Target, streptothricin hydrolase from bacteria (possibly a single domain): MNTKKLDNPALILIDIQKGFHDIAYWGGDRNNVTAEEKAGELLEIWRNKKLPIFHIQHCSSNPNSILNETNPGNEFQNVVKPLEGEIIIKKNVNSAFIGTNLKELIDNAEITNLVIVGLTTDHCVSTTTRMAGNFGYNVYLVSDATATFNKKGLNGEEFSAELIHQTALASLNEEFAQVVDSEFIKEII

Starting design, an 89-residue helical minibinder: SRASAFYRSQAERVDEARERWSRLRARLSGSGRRRAREKRLRANRLLRRARRARRRRGDSDEPSSEEVELYDELLALYDEMNAEYEAAQ

Computed backbone of the complex, before any changes:
Amino acid sequence: MNTKKLDNPALILIDIQKGFHDIAYWGGDRNNVTAEEKAGELLEIWRNKKLPIFHIQHCSSNPNSILNETNPGNEFQNVVKPLEGEIIIKKNVNSAFIGTNLKELIDNAEITNLVIVGLTTDHCVSTTTRMAGNFGYNVYLVSDATATFNKKGLNGEEFSAELIHQTALASLNEEFAQVVDSEFIKEII
Amino acid sequence: SRASAFYRSQAERVDEARERWSRLRARLSGSGRRRAREKRLRANRLLRRARRARRRRGDSDEPSSEEVELYDELLALYDEMNAEYEAAQ
């Protein structure tokens, strides 16, 4: 293997919660139906190598939200269920860095390499990735381990989940992160 | 092409510099370790800018002047970091 290994990379799993099973709630269709399974594959590798793991949990302040703490949708999906002792970061806005201690934890652990997976490509994943890039972290965004949903345009257009996903990735790539697939990540950890 | 050869050569030099720095960083403590972290985060942003300049260049046979300048700045930053470690010994 000729590929250099990343130094102490952290896996950041964004909002992989049961509420995202309700496709109708989020816009009627989604892309990358195996994204959560790909995230789970990477999580198992991180556990085996004892590398840093951060589970991000969105806790909406809206009591009617499927991601409110009182809703079963707030629970982590089984494929990425945190183990005892793994760090959970709770947020109520799109960025995992706002109103949380995530940046402090990353900096105190002297982590500079971040690998981001989760939901959704164009919202929480995008916002967190943009901030991570601006902080100077070396960021990898895992395209086959992120997903999103259909979105209605300003003029009533129906944008497919795949179009929204690809345009979000294009906006992030080489500006804030390197967009790669999960197989590339497996070669460098 | 000359642009492809330039990119490969610079990427190898950056990888070597990063690896050397990782070993040297492990021997630092206190404010020296914090300063080294700040420079490494700056180096990460420079590398991302250099990659973006490469993408804007597209299929040109020559590396862009921006690309060349960013890699020069990036490698000089790693040299500065290594020199600070050696001075602290």
């Amino acid at each position: 293997m000729n590929t250099k290994k990343l130094d102490n990379p952290a896996l950041i799993l964004i909002d992989i919660q049961k509420g995202f099973h309700d496709i109708a709630y989020w816009g009627g269709d989604r892309n990358n139906v195996t994204a959560e399974e790909k995230a789970g594959e990477l999580l198992e590798i991180w556990r085996n190598k004892k590398l840093p793991i951060f589970h991000i949990q969105h806790c909406s302040s809206n009591p009617n939200s499927i991601l409110n703490e009182t809703n079963p949708g707030n629970e982590f999906q089984n494929v990425v269920k945190p183990l005892e002792g793994e760090i959970i970061i709770k947020k109520n806005v799109n960025s995992a860095f706002i109103g949380t201690n995530l940046k402090e934890l990353i900096d105190n652990a002297e982590i500079t390499n971040l690998v981001i997976v989760g939901l959704t490509t164009d919202h929480c994943v995008s916002t967190t990735t943009r901030m991570a890039g601006n902080f100077g972290y070396n960021v990898y965004l895992v395209s086959d381990a992120t997903a999103t949903f259909n979105k209605k345009g300003l003029n009533g257009e129906e944008f497919s989940a795949e179009l929204i996903h690809q345009t979000a990735l294009a906006s992030l790539n080489e500006e804030f992160a390197q967009v790669v697939d999960s197989e590339f990540i497996k070669e460098i950890i | 092409s000359r642009a492809s050869a330039f990119y490969r050569s610079q990427a190898e030099r950056v990888d070597e510099a990063r690896e050397r720095w990782s070993r040297l960083r492990a021997r630092l403590s206190g404010s020296g370790r914090r300063r080294a972290r700040e420079k490494r985060l700056r180096a990460n942003r420079l590398l991302r800018r250099a990659r973006r300049a490469r993408r804007r260049r597209g299929d040109s046979d020559e590396p862009s002047s921006e690309e060349v300048e960013l890699y020069d700045e990036l490698l000089a930053l790693y040299d500065e970091m290594n020199a600070e470690y050696e001075a602290a010994q």

The site consists mostly of target loops. Acidic side chains lie at both ends, with D7, D107 and E110 at one and E174 and E175 at the other, and between them are T112 and accessible backbone from G133 to Y137. The binder lays its arginine-rich second helix across this surface, while its first helix reaches target K4, D7 and E110.

All structures here, and all verdicts on whether binding rises, falls or stays level, are computed rather than measured. Each step makes one or more replacements in the best design so far, called the incumbent.

## Step 1: R48→V

Binder R48, in helix 2, hydrogen-bonds to the backbone of target G133, Y137 and E175 and also lies against E174 and F176. Checked in silico, R48→V looks like a severe downgrade, and the starting design stays. The variant cannot be placed reliably on the target. Valine is short and has no side-chain hydrogen-bond donor, so the likely cause is the loss of the backbone bonds.

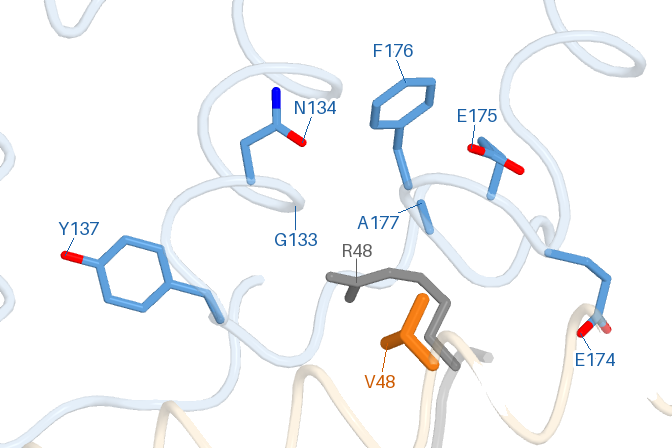
R48→V, with the old side chain in gray, the new one in orange, and target residues including G133, Y137 and E175 in blue. In every panel, a dashed line is a polar contact in that particular model; the text follows the consensus of the predictions, so the two can differ.

## Step 2: R48→K

Consider R48→K, which puts another positive residue in place of the arginine bonded to target G133, Y137 and E175. It worsens predicted binding and is dropped. Again no dependable complex emerges. Charge alone appears insufficient here, perhaps because lysine's single amino group cannot reproduce the hydrogen-bond geometry of arginine's flat guanidinium group.

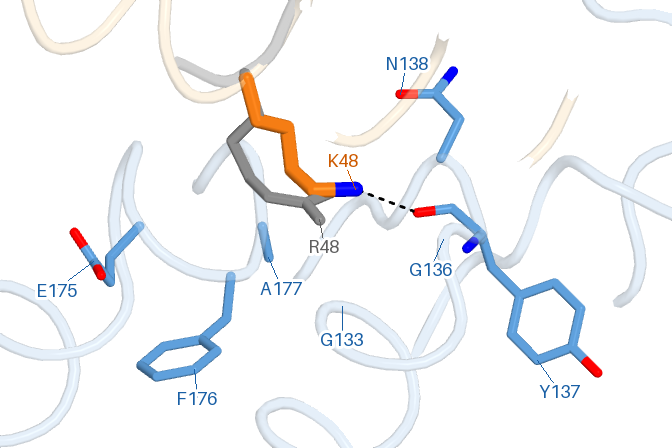
R48→K beside target G133, G136, Y137 and E175.

## Step 3: R40→I/R48→Q

Binder R40, in helix 2, only grazes target T112, while R48 holds the target backbone. The R40→I/R48→Q variant is predicted to engage the target more strongly than the incumbent does, and it takes over.

I40 now rests against T112, whose methyl group suits a nonpolar neighbor. Q48 keeps the hydrogen bond to G133, its amide offering a flat donor group as arginine does. Elsewhere, binder R55 loses its salt bridge to target E174. Better packing may outweigh the lost bonds, but neither replacement is tested alone, so the credit belongs to the pair.

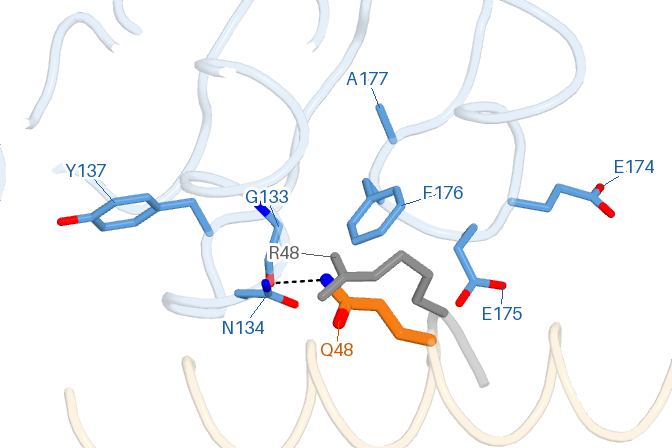
R48→Q beside target G133, Y137 and E175.

## Step 4: R55→K

In the new incumbent, R55 of binder helix 2 hydrogen-bonds to the backbone of target E174 and forms a salt bridge with E175. The computed effect of R55→K on binding is unfavorable, so arginine stays. K55 merely brushes target A170 and N173. The shorter lysine apparently cannot serve a backbone carbonyl and a carboxylate at once.

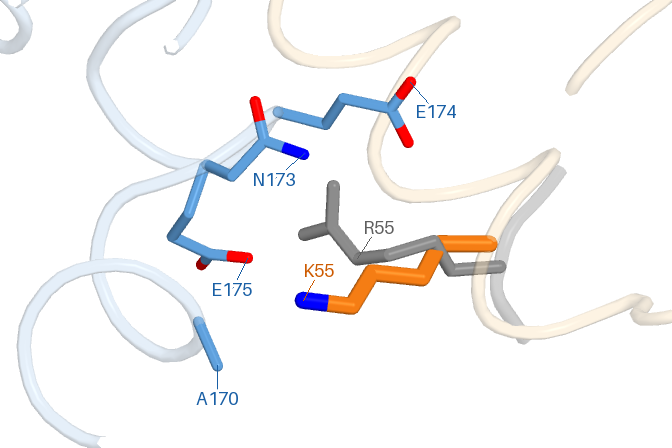
R55→K beside target A170, N173, E174 and E175.

## Step 5: R54→E

Binder R54, next door on helix 2, forms a salt bridge with target E174. For R54→E, the prediction is weakened binding relative to the incumbent, which remains. E54 finds no lasting partner, probably because the two glutamates repel. Binder R55 picks up a salt bridge to E174, evidently without making up the loss.

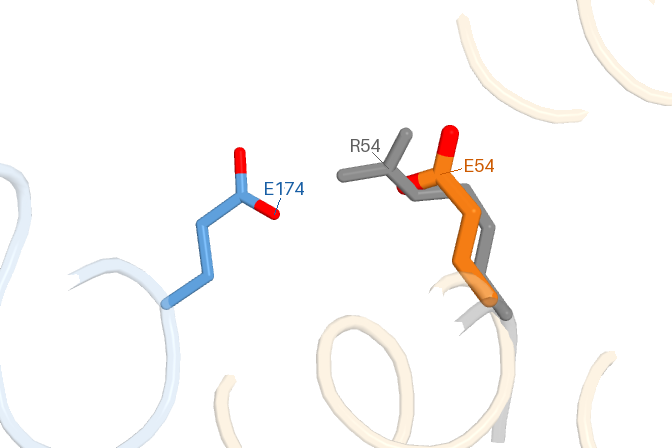
R54→E beside target E174.

## Step 6: S22→H/R37→N

Binder S22, in helix 1, has no persistent target contact. R37, in helix 2, forms a salt bridge with target D107, lies against E110 and hydrogen-bonds to the backbone of I111. The takeaway for S22→H/R37→N is that modelled binding deteriorates, and the pair is discarded.

H22 meets target D7, and N37 touches E110 and T112, but the links to D107 and I111 are gone. A short, neutral residue at 37 plausibly costs more than the new packing returns.

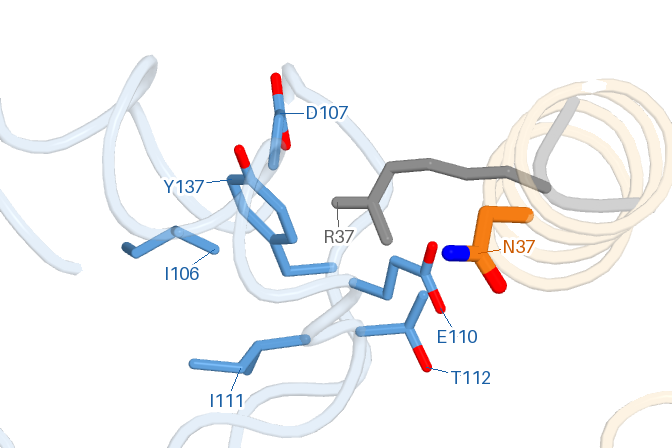
R37→N beside target D107, E110, I111 and T112.

## Step 7: R37→K

R37→K alters only the binder arginine that links target D107 and I111, and keeps its charge. Checked computationally, it looks like a major downgrade and is rejected. No bound arrangement is predicted with confidence. The guanidinium group may be needed to span acid and backbone, though the contacts do not explain why lysine fares worse than the preceding pair.

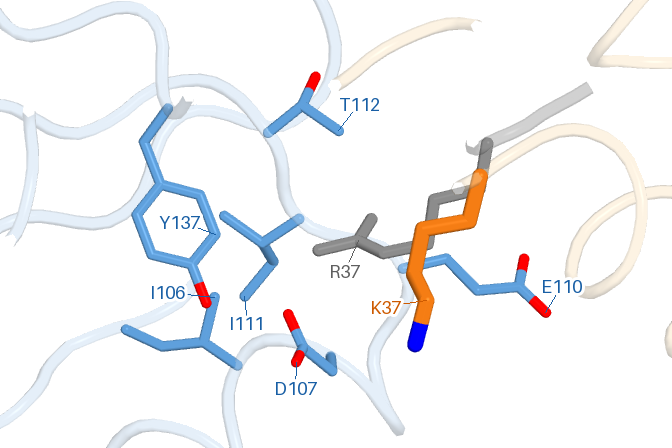
R37→K beside target D107, E110 and I111.

## Step 8: L46→A

Consider L46→A, at a binder helix 2 position with no sustained target contact. It is expected to worsen binding, and leucine is retained. Alanine makes no such contact either, so the interface offers no explanation. Leucine may help hold the binder's own helices together.

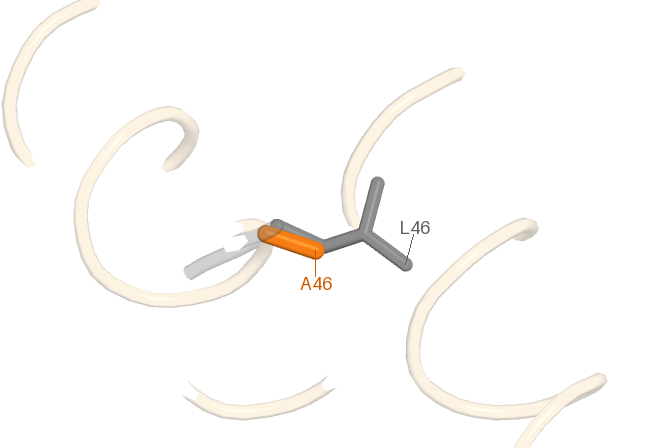
L46→A, with no target residue near enough to draw.

## Step 9: R25→Y/R34→K

Binder R25, in helix 1, forms salt bridges with target D7 and E110, while R34, in helix 2, skims E110. The R25→Y/R34→K variant is modelled as engaging the target about as strongly as the incumbent, which keeps its place.

Y25 only grazes D7 and E110, and K34 stays marginal. Binder R33 also loses its salt bridge to E110, and binder R18 comes near the like-charged target K4. The contacts do not account for so neutral a result, although exposed salt bridges often contribute little because water competes for both partners.

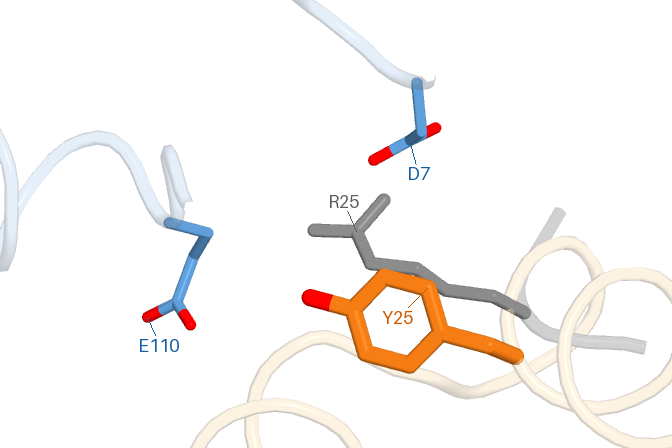
R25→Y beside target D7 and E110.

## Step 10: N44→F

Binder N44, midway along helix 2, sits against target G136 and hydrogen-bonds to its backbone. The predicted effect of N44→F on binding is strongly unfavorable, and asparagine stays. The variant has no well-defined placement. Glycine lets a helix approach closely, so a phenyl ring probably lacks room, and it cannot supply the hydrogen bond.

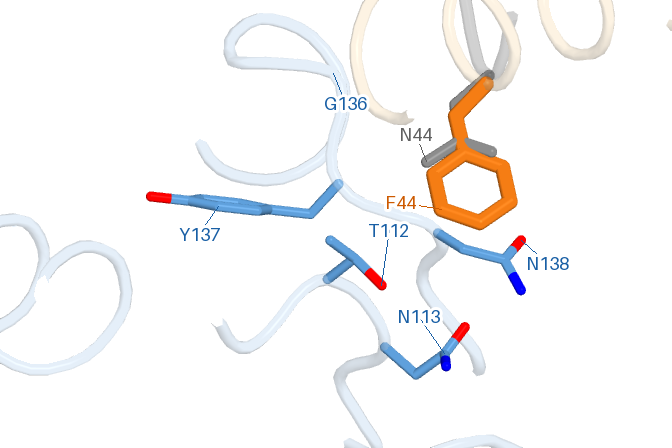
N44→F beside target T112, G136, Y137 and N138.

## Step 11: L41→S/N44→V

Binder L41 nestles against target T112, G136 and Y137, one helical turn from N44 and its bond to G136. For L41→S/N44→V, the computed call is greatly weakened binding, so the incumbent stands. No trustworthy complex is obtained. Serine gives up nonpolar surface and valine gives up a hydrogen-bonding amide, and either loss or both could be responsible.

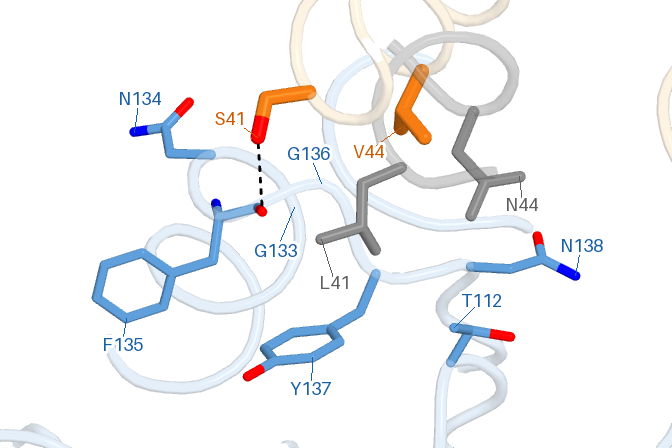
L41→S/N44→V beside target T112, G136 and Y137.

## Step 12: R25→N/R37→V

Binder R25 pairs with target D7 and E110, and R37 with D107 and the I111 backbone. The upshot of R25→N/R37→V is that predicted binding declines, and both arginines stay.

N25 has no regular partner, and V37 touches only E110. Binder R34 moves against target D107, while binder R51 leaves target Q178. Since losing R25 is tolerated in step 9, position 37 is the likelier source of the decline.

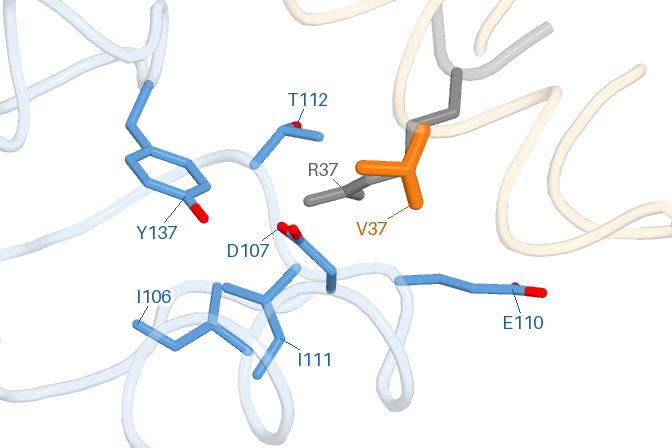
R37→V beside target D107, E110 and I111.

## Step 13: R18→P/E19→R

In binder helix 1, R18 lightly touches target N138, and E19 forms a salt bridge with target K4. Examined in silico, R18→P/E19→R looks like a downgrade and is set aside. P18 makes no lasting contact, and R19 puts a positive charge against K4. Repulsion is a likely cause, and proline, which lacks a backbone NH, may also disturb the helix.

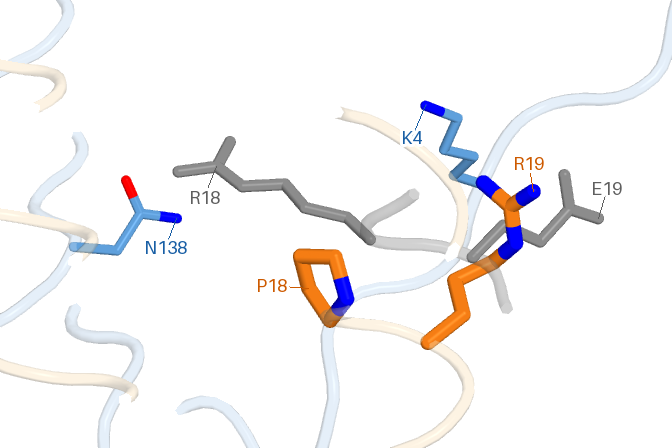
R18→P/E19→R beside target K4 and N138.

## Step 14: L75→F

Consider L75→F, in binder helix 3, where leucine has no persistent contact with the target. It greatly improves predicted binding, and the variant becomes the incumbent.

F75 also stays off the target, but binder S22 now meets target D7, and binder R37 adds contact with T112. These modest additions do not by themselves explain so large a gain. The bigger aromatic side chain may adjust the binder's internal packing and thereby position the other helices better.

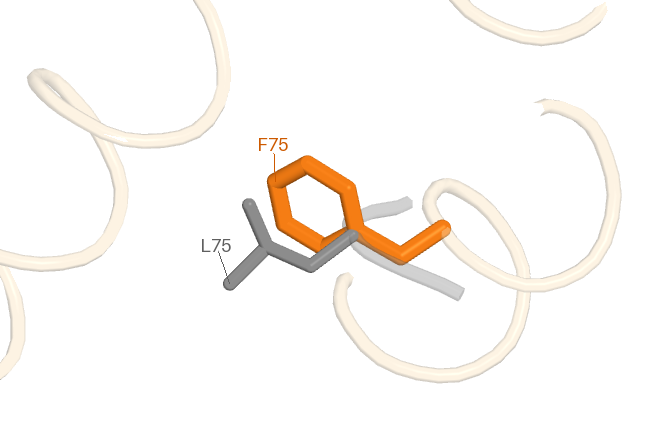
L75→F, with no target residue close enough to appear.

## Step 15: R51→A

Binder R51, in helix 2, lies against target Q178. The R51→A variant is expected to engage the target less strongly than the incumbent and is not kept. A51 has only a glancing contact with target E174. Its methyl group seems too short to reach Q178 at this edge of the site.

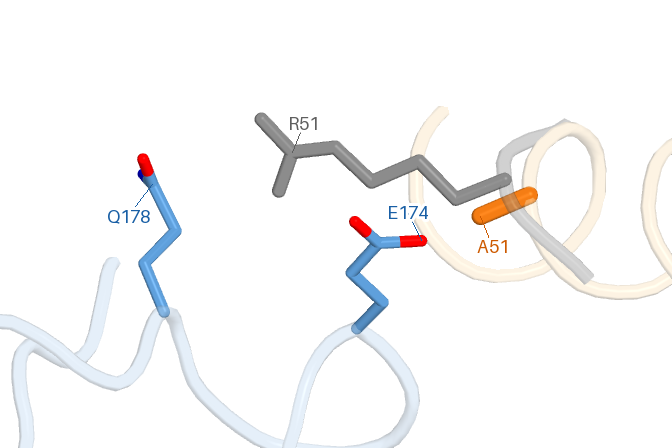
R51→A beside target E174 and Q178.

## Step 16: S22→Y/R45→K

Binder S22 touches target D7, while R45, in helix 2, hydrogen-bonds to the backbone of F135 and rests on G136. The modelled effect of S22→Y/R45→K on binding is unfavorable, leaving the incumbent in place.

Y22 keeps the D7 contact and hydrogen-bonds to target T112 and N113. K45 bonds to the N134 backbone and lies against F135 and G136. Binder R37 gains a bond to the E110 backbone but leaves T112, and binder R25 loses its salt bridge to E110. The new hydrogen bonds may come at the price of a poorer overall fit.

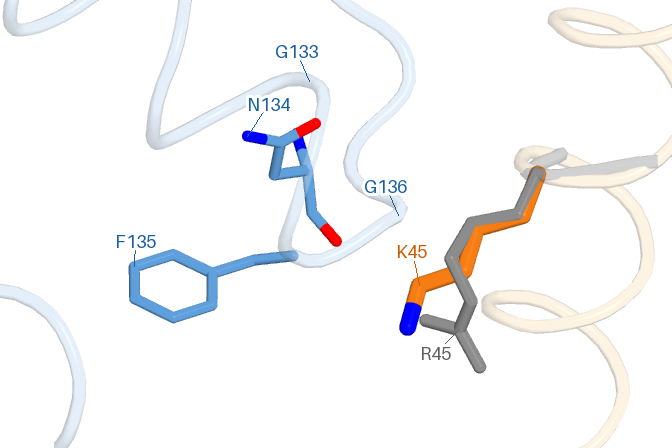
R45→K beside target G133, N134, F135 and G136.

## Step 17: R37→N/Q48→R

Binder R37 now contacts target D107, E110, I111 and T112, and Q48 bonds to the G133 backbone. For R37→N/Q48→R, the prediction is much weaker binding than the incumbent's, and neither replacement is carried forward.

N37 scarcely reaches E110. R48 bonds to the backbone of G133 and Y137 and touches E175, but binder R25 loses its bridge to E110 and binder R51 parts from Q178. Losing R37 is the probable liability, as in earlier steps, although the returning R48 may contribute.

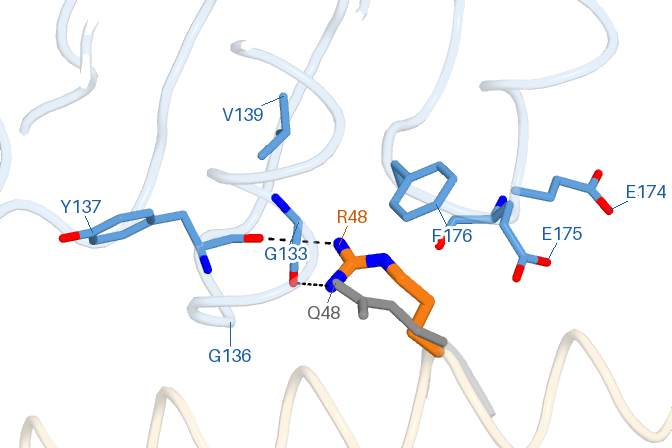
Q48→R beside target G133, Y137 and E175.

## Step 18: A11→S/S22→R

In binder helix 1, A11 has no regular target contact and S22 touches target D7. The takeaway for A11→S/S22→R is that computed binding improves, making this variant the incumbent.

S11 remains off the target, while R22 lies along K5 and D7. Binder W21 now touches and hydrogen-bonds to D7, and binder D15 takes over from E19 as the salt-bridge partner of target K4. Helix 1 seems to settle better against this loop. R22 is the more obvious cause, but its effect is not separated from that of S11.

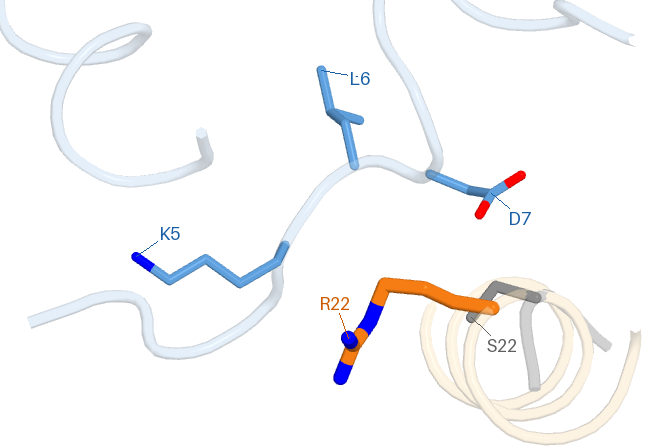
S22→R beside target K5, L6 and D7.

## The resulting design

The best design carries A11→S/S22→R/R40→I/R48→Q/L75→F, accumulated in steps 3, 14 and 18. It is predicted to bind far better than the start, with a confidently modelled interface.

Its sequence: SRASAFYRSQSERVDEARERWRRLRARLSGSGRRRAREKILRANRLLQRARRARRRRGDSDEPSSEEVELYDELFALYDEMNAEYEAAQ

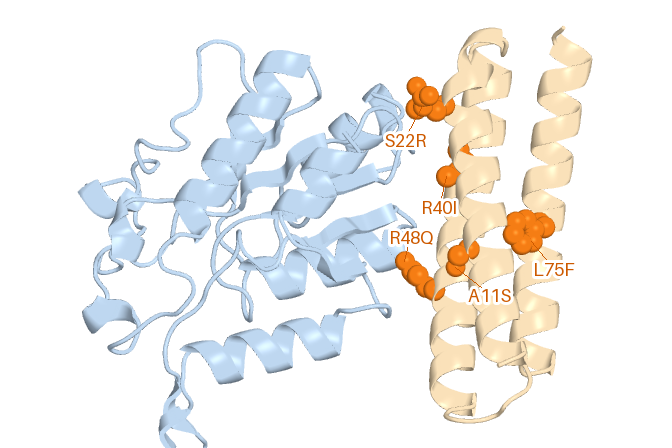
The whole final complex, with the target in pale blue, the binder in pale orange, and side chains that differ from the start as orange spheres.

## What the target asks of a binder

The predictions favor a helix that fits closely over the target's central backbone and extends arginines to the acids at either end. In the middle, they favor nonpolar side chains at binder positions 40 and 41 against target T112, a small amide at 44 for G136, and a flat hydrogen-bond donor at 48 for G133, with glutamine serving well alongside I40.

On the flanks, they favor arginine at binder position 37 for target D107 and I111, at 51 for Q178, and at 54 and 55 for E174 and E175. Binder R25 appears more negotiable. Along helix 1, the favored arrangement has an acid facing target K4, with W21 and R22 against target D7, although this evidence comes from paired replacements. Away from the interface, leucine is preferred to alanine at 46, and phenylalanine to leucine at 75.

The predictions argue against lysine as a stand-in for arginine at 37, 48 or 55, valine at 48, a bulky ring at 44, and giving up L41 and N44 together. They also disfavor a like charge facing target E174, and probably one facing K4 or a proline within helix 1.